Target, a bacterial DUF433 domain-containing protein: MTLNWDNCPAVSRSSDVMSGAVVFAGTRVPVSALFENIEGGATIDDFLSWFEGVTKEQVNEVLEFATSSLAPA

Starting nanobody, numbered sequentially along its chain: QVQLVESGGGLVQAGGSLRLSCAASGITSRISPMGWYRQAPGKERELVAGISYDGSSTYYADSVKGRFTISRDNAKNTVYLQMNSLKPEDTAVYYCAAIDRDTYILRYWGQGTQVTVSS

Predicted structure:
């Protein structure tokens, strides 16, 4: 695995939260839920509306982090 | 394992009111936020209103703010959408929807109820 979420400022990990899953910082919302909800047809705005503690800035940082992991160099 | 059933749709004249209900059954402990989507012909499905489990947080689409009110009665596992000052552009199929508490995924949907607002 080449993607290290510890390098993403919008997320956090703690054994006390969701069994150590990567979550949006300051919330219990798994980062994986963003991708799974979009895959299921939700928009990013829907996601933000459902999970009030997650900010658009955090979503953008997660997306940028994921995109940069795919970039050459 | 969770079933959502809507009621209260129908035909109403512009300026009128309707109240939609969504009753949840089954393993209702698996749902937390609930809300309402709508889809008009030729348009994408739109989140209209949402409400947290304890009712402390609500969401409304800009197009319905001040006209629609979402509420819930957890003793009955039911969510309501009070729709006032209805406009023809509110015409759509309205779907009840719920987030799975444990996965945070929008997973549960009702069958939909038609709301038609005549001019």
């Amino acid at each position: 695995m080449t993607l290290n979420w510890d390098n993403c400022p919008a997320v956090s990990r703690s054994s006390d939260v969701m069994s150590g899953a990567v979550v949006f910082a300051g919330t219990r919302v798994p980062v994986s839920a963003l991708f799974e909800n979009i895959e299921g047809g939700a928009t990013i705005d829907d996601f933000l509306s459902w999970f009030e503690g997650v900010t658009k800035e955090q979503v953008n940082e997660v997306l940028e982090f994921a995109t940069s992991s795919l970039a050459p160099a | 394992q969770v079933q959502l059933v809507e009621s209260g749709g129908g035909l109403v004249q512009a300026g009128g009111s309707l109240r939609l209900s969504c009753a949840a059954s089954g393993i209702t402990s698996r749902i937390s936020p609930m809300g309402w989507y709508r889809q008009a012909p030729g348009k994408e499905r739109e989140l209209v209103a949402g409400i947290s489990y304890d009712g402390s947080s609500t969401y409304y689409a800009d197009s319905v703010k001040g006209r629609f009110t979402i509420s819930r009665d957890n003793a009955k596992n039911t969510v309501y959408l009070q729709m006032n000052s209805l406009k023809p552009e509110d015409t759509a199929v309205y779907y009840c929807a719920a987030i799975d508490r444990d996965t945070y995924i929008l997973r549960y949907w009702g069958q939909g109820t038609q709301v038609t607002v005549s001019s």

All structures and effects on binding described here are computed predictions, not measurements.

The first round mutates Gly35 to Ala in the nanobody's CDR1 and is predicted to impair binding severely. Gly35 only grazes the target's Trp50, and the variant cannot be placed on the target with confidence. So slight a contact does not explain the cost of one added methyl group, and the starting design is retained.

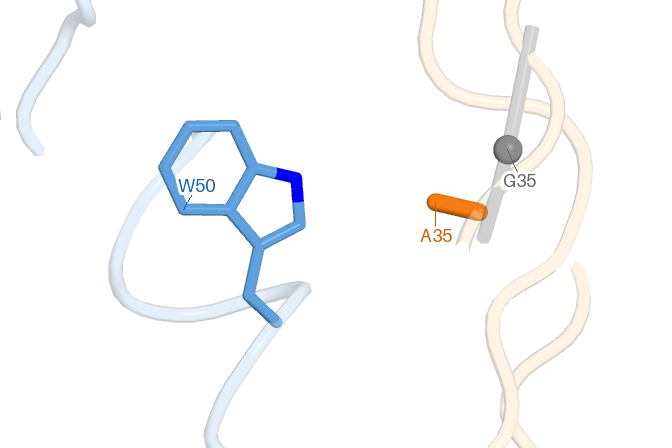
Gly35 to Ala beside target Trp50, with the old residue in gray, the new one in orange and the target's in blue. Here and below, any dashes link polar atoms that lie close in one sampled model; the text counts only contacts that most of the models share.

Round 2 combines Tyr59 to Leu in CDR2 with Ile99 to Leu and Leu106 to Ile in CDR3, and the variant is expected to be a much weaker binder. Originally, Tyr59 rests against target Ser49, Ile99 against Trp50 and Phe51, and Leu106 against Trp50, with a backbone hydrogen bond to Asn37. No reliable binding mode remains. Hydrophobic character alone appears insufficient, although no single mutation can be blamed. None is kept.

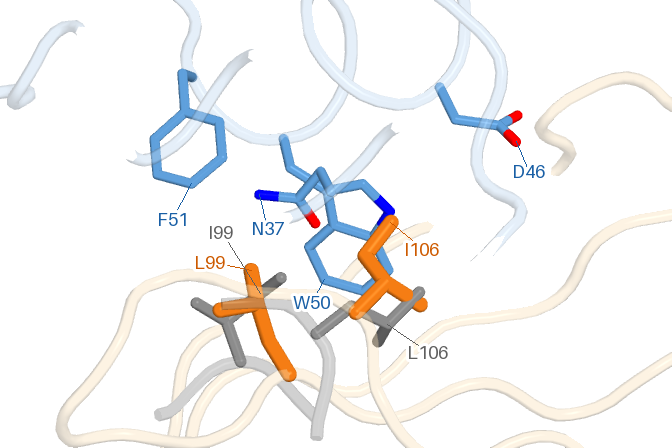
Ile99 to Leu and Leu106 to Ile, with target Asn37, Asp46, Trp50 and Phe51.

In round 3, Pro33 to Val in CDR1 is predicted to be tolerated, with binding essentially unchanged. Proline lies against target Trp50, whereas valine hardly reaches it, suggesting that this contact contributes little. Pro33 stays.

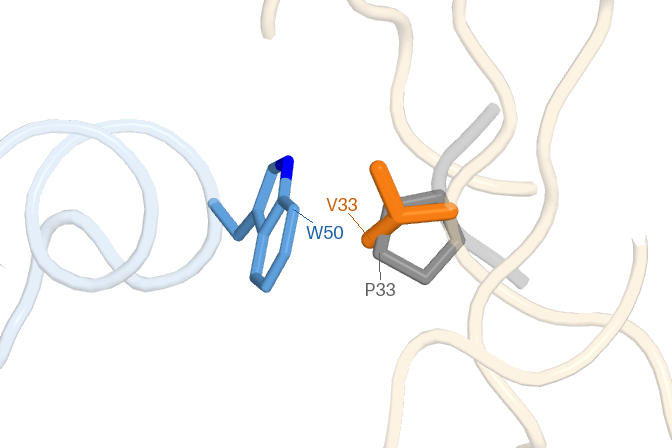
Pro33 to Val near target Trp50.

Ser57 to His in CDR2, the mutation of round 4, is predicted to improve binding. Serine forms a hydrogen bond to Glu52 in a target loop. Histidine preserves that bond and also lays its ring against the glutamate, so the gain probably comes from covering more surface while remaining a suitable polar partner. This variant becomes the best design so far.

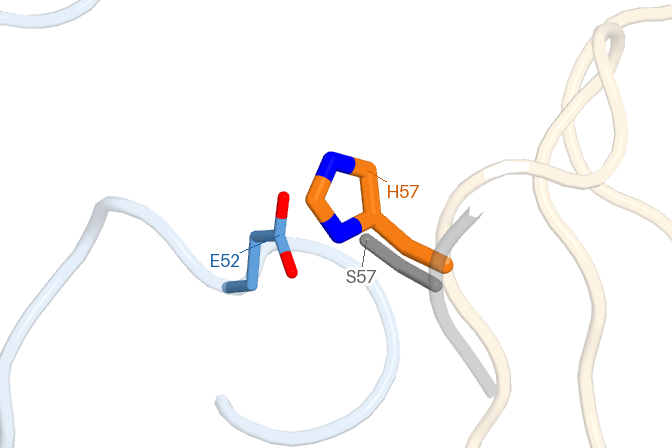
Ser57 to His beside target Glu52.

Round 5 introduces Tyr59 to Ile, Thr103 to Ser and Ile105 to Asn, a combination predicted to be highly damaging. Tyr59 contacts target Ser49, while in CDR3 Thr103 skims target Ala33 and Ile105 leans on Glu36. The variant has no dependable placement. Loss of the aromatic ring or of the nonpolar surface at position 105 could contribute, but the effects cannot be separated, and the set is dropped.

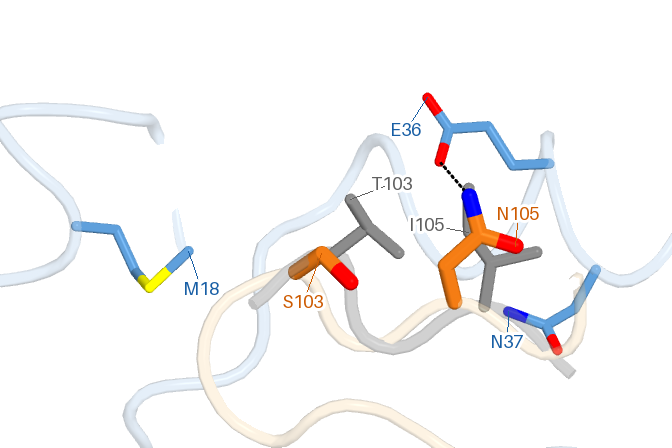
Ile105 to Asn and Thr103 to Ser, with target Met18, Glu36 and Asn37.

With Leu106 to Met in CDR3, round 6 yields what is expected to be a far weaker binder. In the best design so far, Leu106 holds target Asn37 through a backbone hydrogen bond. Methionine could in principle make the same bond, so this contact does not explain why no convincing complex emerges. Leucine is retained.

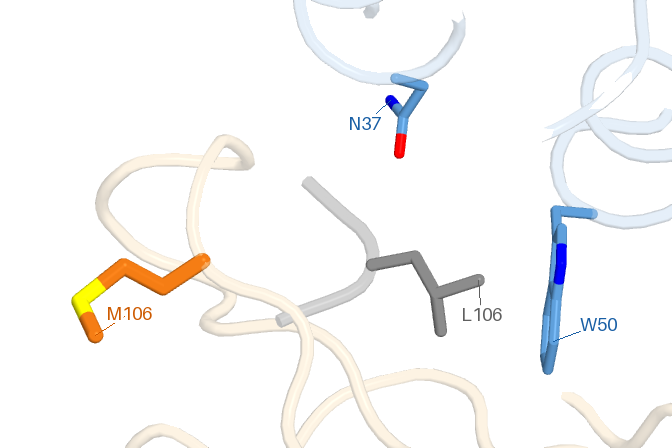
Leu106 to Met, laid onto the earlier design's pose, with target Asn37 and Trp50.

Round 7 changes Gly35 to Tyr and is predicted to impair binding sharply. A large aromatic group replaces a residue at the very edge of target Trp50, and the nanobody's position becomes uncertain. Crowding or a disturbed local backbone is possible, but the contacts establish neither. The mutation is discarded.

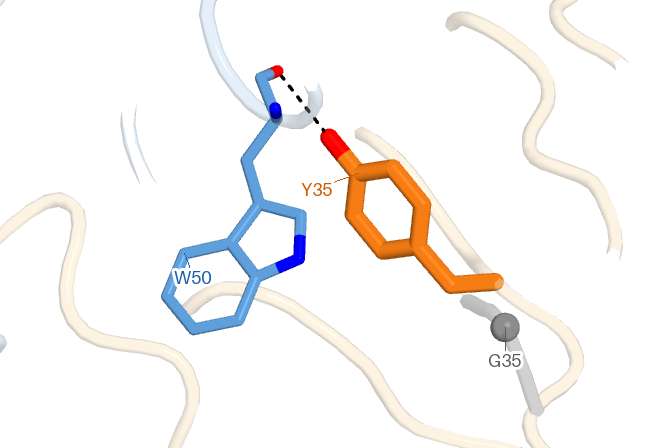
Gly35 to Tyr near target Trp50.

In round 8, Tyr104 to Gln in CDR3 is predicted to be strongly damaging. Tyrosine nestles among the target's loop residues Met18, Val29, Pro30 and Phe51, while its backbone forms a hydrogen bond to Asn37. The glutamine variant lacks a credible binding mode, plausibly because a polar amide is a poor match for this nonpolar patch. Tyr104 remains.

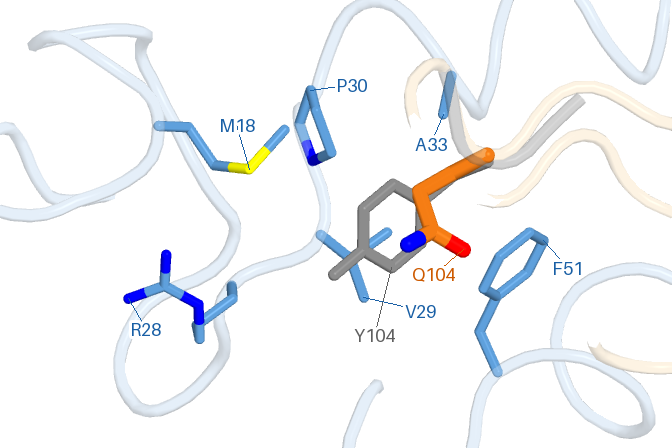
Tyr104 to Gln among target Met18, Arg28, Val29, Pro30, Ala33 and Phe51.

Ser32 to Lys, Tyr104 to Arg and Ile105 to Ser enter together in round 9, and binding is predicted to be greatly impaired. Ser32, in CDR1, has no persistent target contact, whereas Tyr104 covers the nonpolar patch and Ile105 meets target Glu36. The variant cannot be positioned reliably. Charged and polar replacements in CDR3 are a plausible cause, though this round does not isolate them, and all three mutations are rejected.

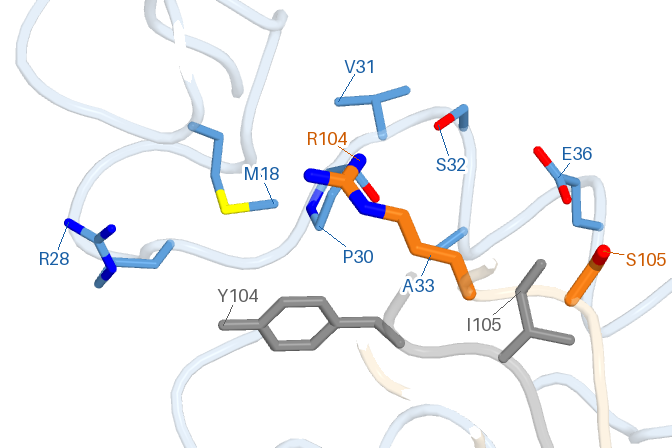
Tyr104 to Arg and Ile105 to Ser, overlaid on the earlier pose, with target residues including Met18, Pro30 and Glu36.

Round 10 makes the mutations Met34 to Thr, His57 to Ala and Tyr104 to Gly, and the result is expected to bind far more weakly. Met34 in CDR1 only brushes target Trp50, but His57 engages Glu52 and Tyr104 spans the nonpolar patch. Stripping away both rings may explain the absence of a well-defined complex, although an effect of Thr34 cannot be excluded. The best design so far is unchanged.

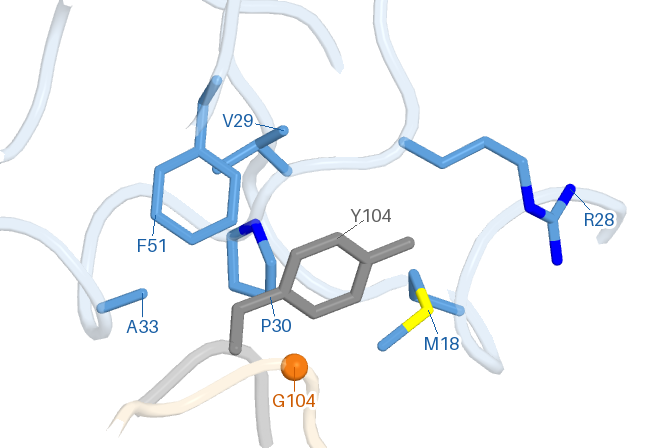
Tyr104 to Gly, overlaid on the earlier pose, with target residues including Met18, Val29, Pro30 and Phe51.

Ile105 to Leu, in round 11, is predicted to be severely damaging. Isoleucine sits against Glu36 on a target helix, and with leucine no trustworthy arrangement is found. The two side chains have the same size and similar hydrophobicity, which points to shape: branching next to the backbone may help this stretch of CDR3 fit the helix. The mutation is not kept.

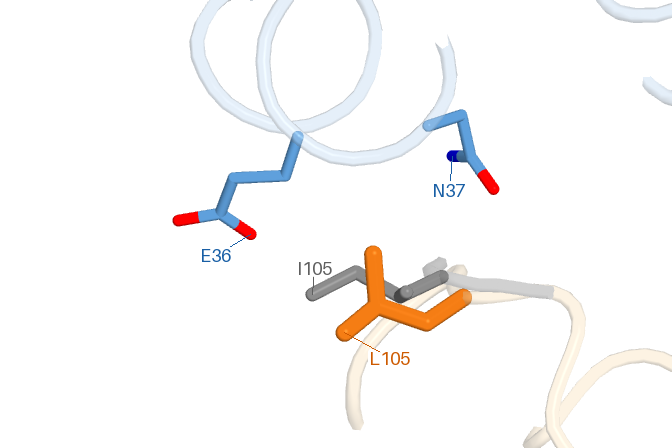
Ile105 to Leu beside target Glu36 and Asn37.

Round 12 mutates Leu106 to Arg, giving a design expected to be a much weaker binder. The original residue's backbone bonds to target Asn37, while the variant has no settled position. A long, charged side chain may be hard to accommodate, but methionine also fares badly, so charge is unlikely to be the whole explanation. Leu106 stays.

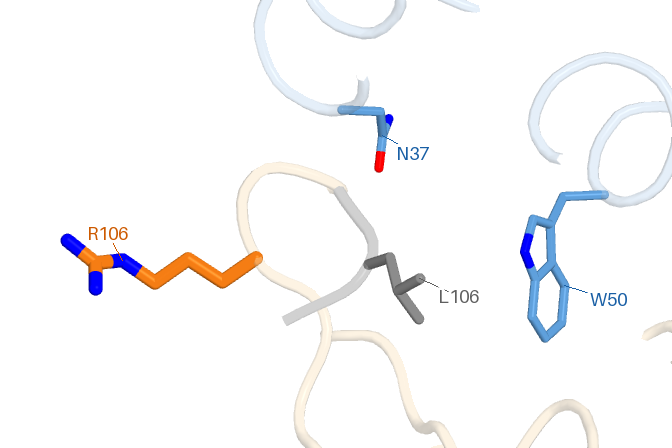
Leu106 to Arg, laid onto the earlier pose, with target Asn37 and Trp50.

In round 13, Tyr104 to Arg alone is predicted to impair binding heavily. Tyrosine's contacts with target Met18, Val29, Pro30 and Phe51 give way to an uncertain complex. As with glutamine, a strongly polar group appears unsuited to this surface. The mutation, which could by itself account for the loss in round 9, is discarded.

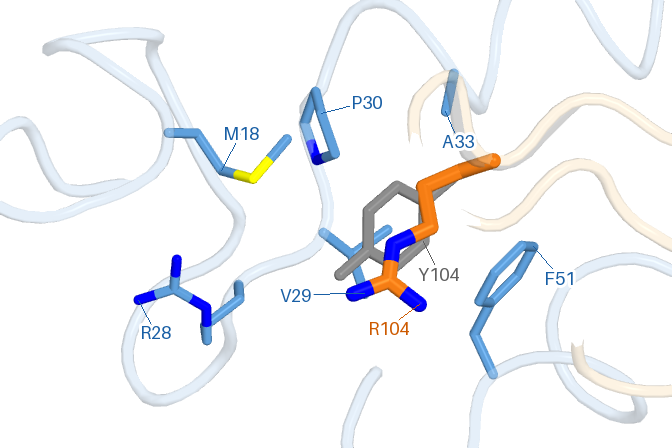
Tyr104 to Arg among target Met18, Arg28, Val29, Pro30, Ala33 and Phe51.

Round 14 changes Ile105 to Val, which is predicted to be advantageous. Valine maintains the contact with target Glu36 and adds one with Ala33, and the nanobody's Arg107 gains a salt bridge to Glu36. Unlike leucine, valine shares isoleucine's branching next to the backbone, and its smaller size may let CDR3 settle closer to the helix. Val105 joins His57 in the best design so far.

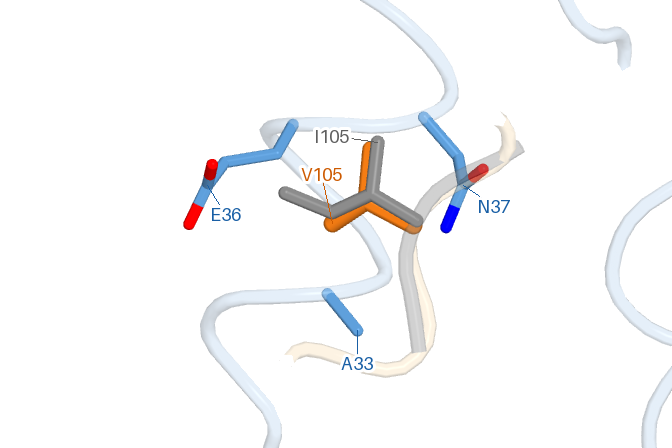
Ile105 to Val with target Ala33, Glu36 and Asn37.

Tyr104 to Met, in round 15, is predicted to be tolerated, with no clear gain or loss. Methionine retains contact with target Pro30 and Phe51 and the backbone hydrogen bond to Asn37, but gives up Met18 and Val29. Set against glutamine and arginine, this suggests that a sizeable nonpolar side chain matters more than an aromatic ring. Tyr104 is carried forward.

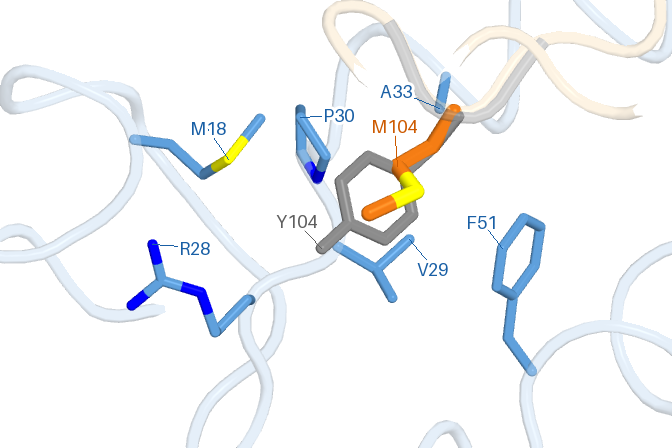
Tyr104 to Met among target Met18, Arg28, Val29, Pro30, Ala33 and Phe51.

Round 16 combines Met34 to Asn, His57 to Ala and Tyr104 to Arg and is predicted to be very damaging. The nanobody adopts a different pose, in which Asn34 forms a hydrogen bond to target Ser49 and a backbone bond to Trp50, a residue that Met34 only grazes. Position 57 moves from target Ser49 and Glu52 to Ala42, and position 104 leaves the nonpolar patch and Asn37 for Asp45. The new contacts apparently do not compensate for those lost, and the variant is set aside.

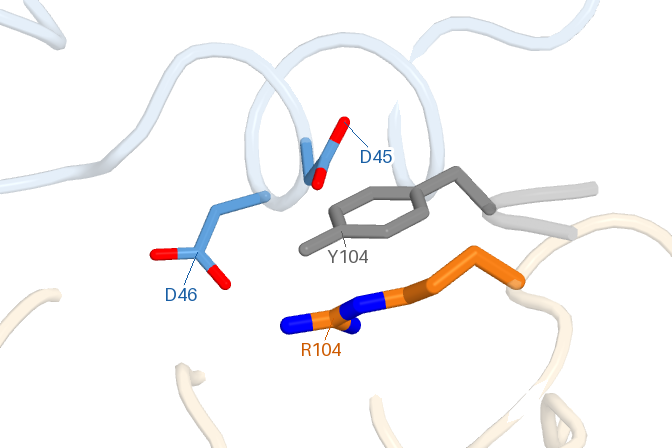
Tyr104 to Arg, with the old binder laid onto the new pose, near target Asp45 and Asp46.

A far weaker binder is expected from round 17, which mutates Leu106 to Glu. Leucine bonds through its backbone to target Asn37, and the glutamate variant cannot be confidently placed. Neutral, positive and negative replacements all fare poorly here, so leucine's particular shape may support the CDR3 conformation that presents this bond. Leucine is again retained.

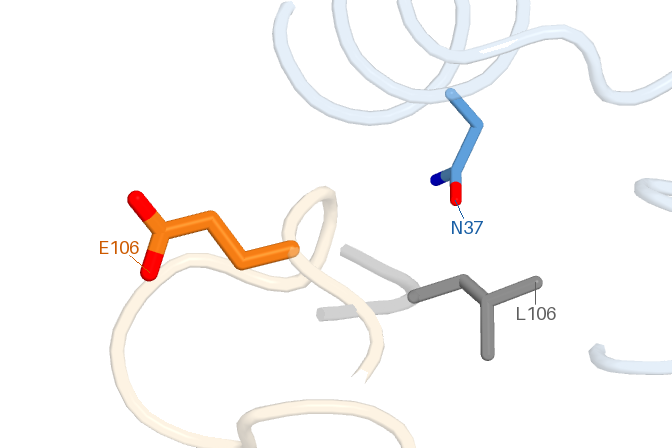
Leu106 to Glu, overlaid on the earlier pose, beside target Asn37.

In round 18, Gly35 to Pro is predicted to be tolerated, leaving binding about level. Like glycine, proline makes only marginal contact with target Trp50. Elsewhere, the nanobody's Tyr104, Val105 and Leu106 gain contacts with target Arg28, Asn37 and Trp50, respectively, while its Pro33 and Tyr37 lose their hold on Trp50, including the tyrosine's hydrogen bond. These shifts may offset each other, but they do not explain why proline is accommodated when the smaller alanine is not. Gly35 is kept.

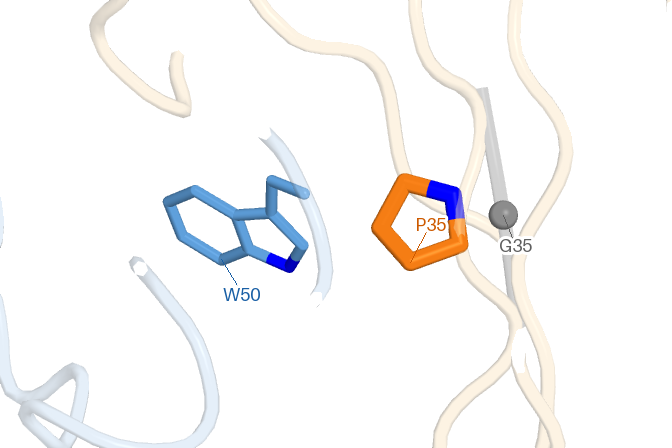
Gly35 to Pro near target Trp50.

Round 19 brings together Pro33 to His in CDR1 with Gly50 to Phe and Tyr53 to Ser in CDR2, and the combination is predicted to improve binding. Position 33 exchanges target Trp50 for Phe51. The nanobody's new Phe50 lies against target Trp50, which glycine scarcely reaches, while position 53 has no lasting target contact before or after.

The nanobody's Tyr104, Val105 and Leu106 also pick up target Arg28, Asn37 and Trp50, respectively. In exchange, its framework residues Tyr37 and Leu47 no longer press against Trp50, and Arg107 loses the salt bridge to Glu36. New rings against the target's aromatic pair are a plausible source of the gain, but no mutation can be credited individually. All three are carried forward.

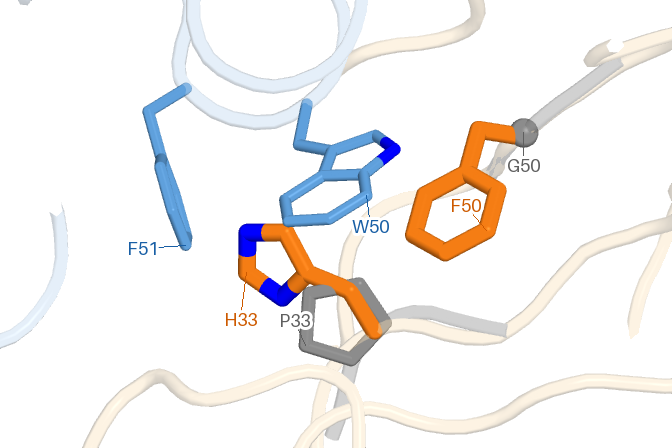
Pro33 to His and Gly50 to Phe with target Trp50 and Phe51.

The best design overall carries Pro33 to His, Gly50 to Phe, Tyr53 to Ser, Ser57 to His and Ile105 to Val. It is expected to be a much stronger binder than the starting nanobody, although its interface is predicted with only moderate confidence.

Its sequence is: QVQLVESGGGLVQAGGSLRLSCAASGITSRISHMGWYRQAPGKERELVAFISSDGSHTYYADSVKGRFTISRDNAKNTVYLQMNSLKPEDTAVYYCAAIDRDTYVLRYWGQGTQVTVSS

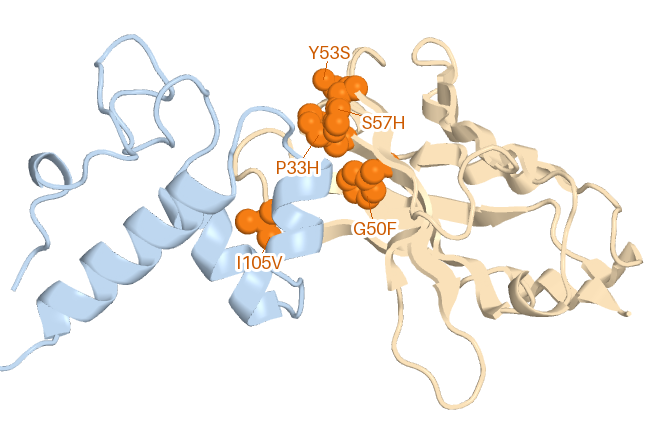
The whole final complex, with the target in pale blue, the nanobody in pale orange and the side chains that differ from the start as orange spheres.

Against this target, the predictions favor a binder whose CDR3 covers the nonpolar patch of Met18, Val29, Pro30 and Phe51 and offers backbone hydrogen bonds to Asn37 from positions 104 and 106. Binder position 104 needs a large, mostly nonpolar side chain, either tyrosine or methionine. Position 105 favors branching next to the backbone, with valine ahead of isoleucine against the target helix at Glu36, and position 106 is best left as leucine.

Around target Trp50 and Phe51, the favored design presents Ile99 along with His33 and Phe50, the latter two supported only as part of a combination. Polar rings complete the interface: binder His57 lies against target Glu52 and bonds to the backbone of Ser49, Tyr59 contacts Ser49, and framework Tyr37 bonds to Asp46 and Trp50, with Leu47 also touching Asp46. The predictions argue against glutamine or arginine at binder position 104, leucine at 105, methionine or a charged residue at 106, and alanine or tyrosine at 35. Even conservative substitutions in CDR3 call for care, because side-chain shape appears to matter there alongside hydrophobicity.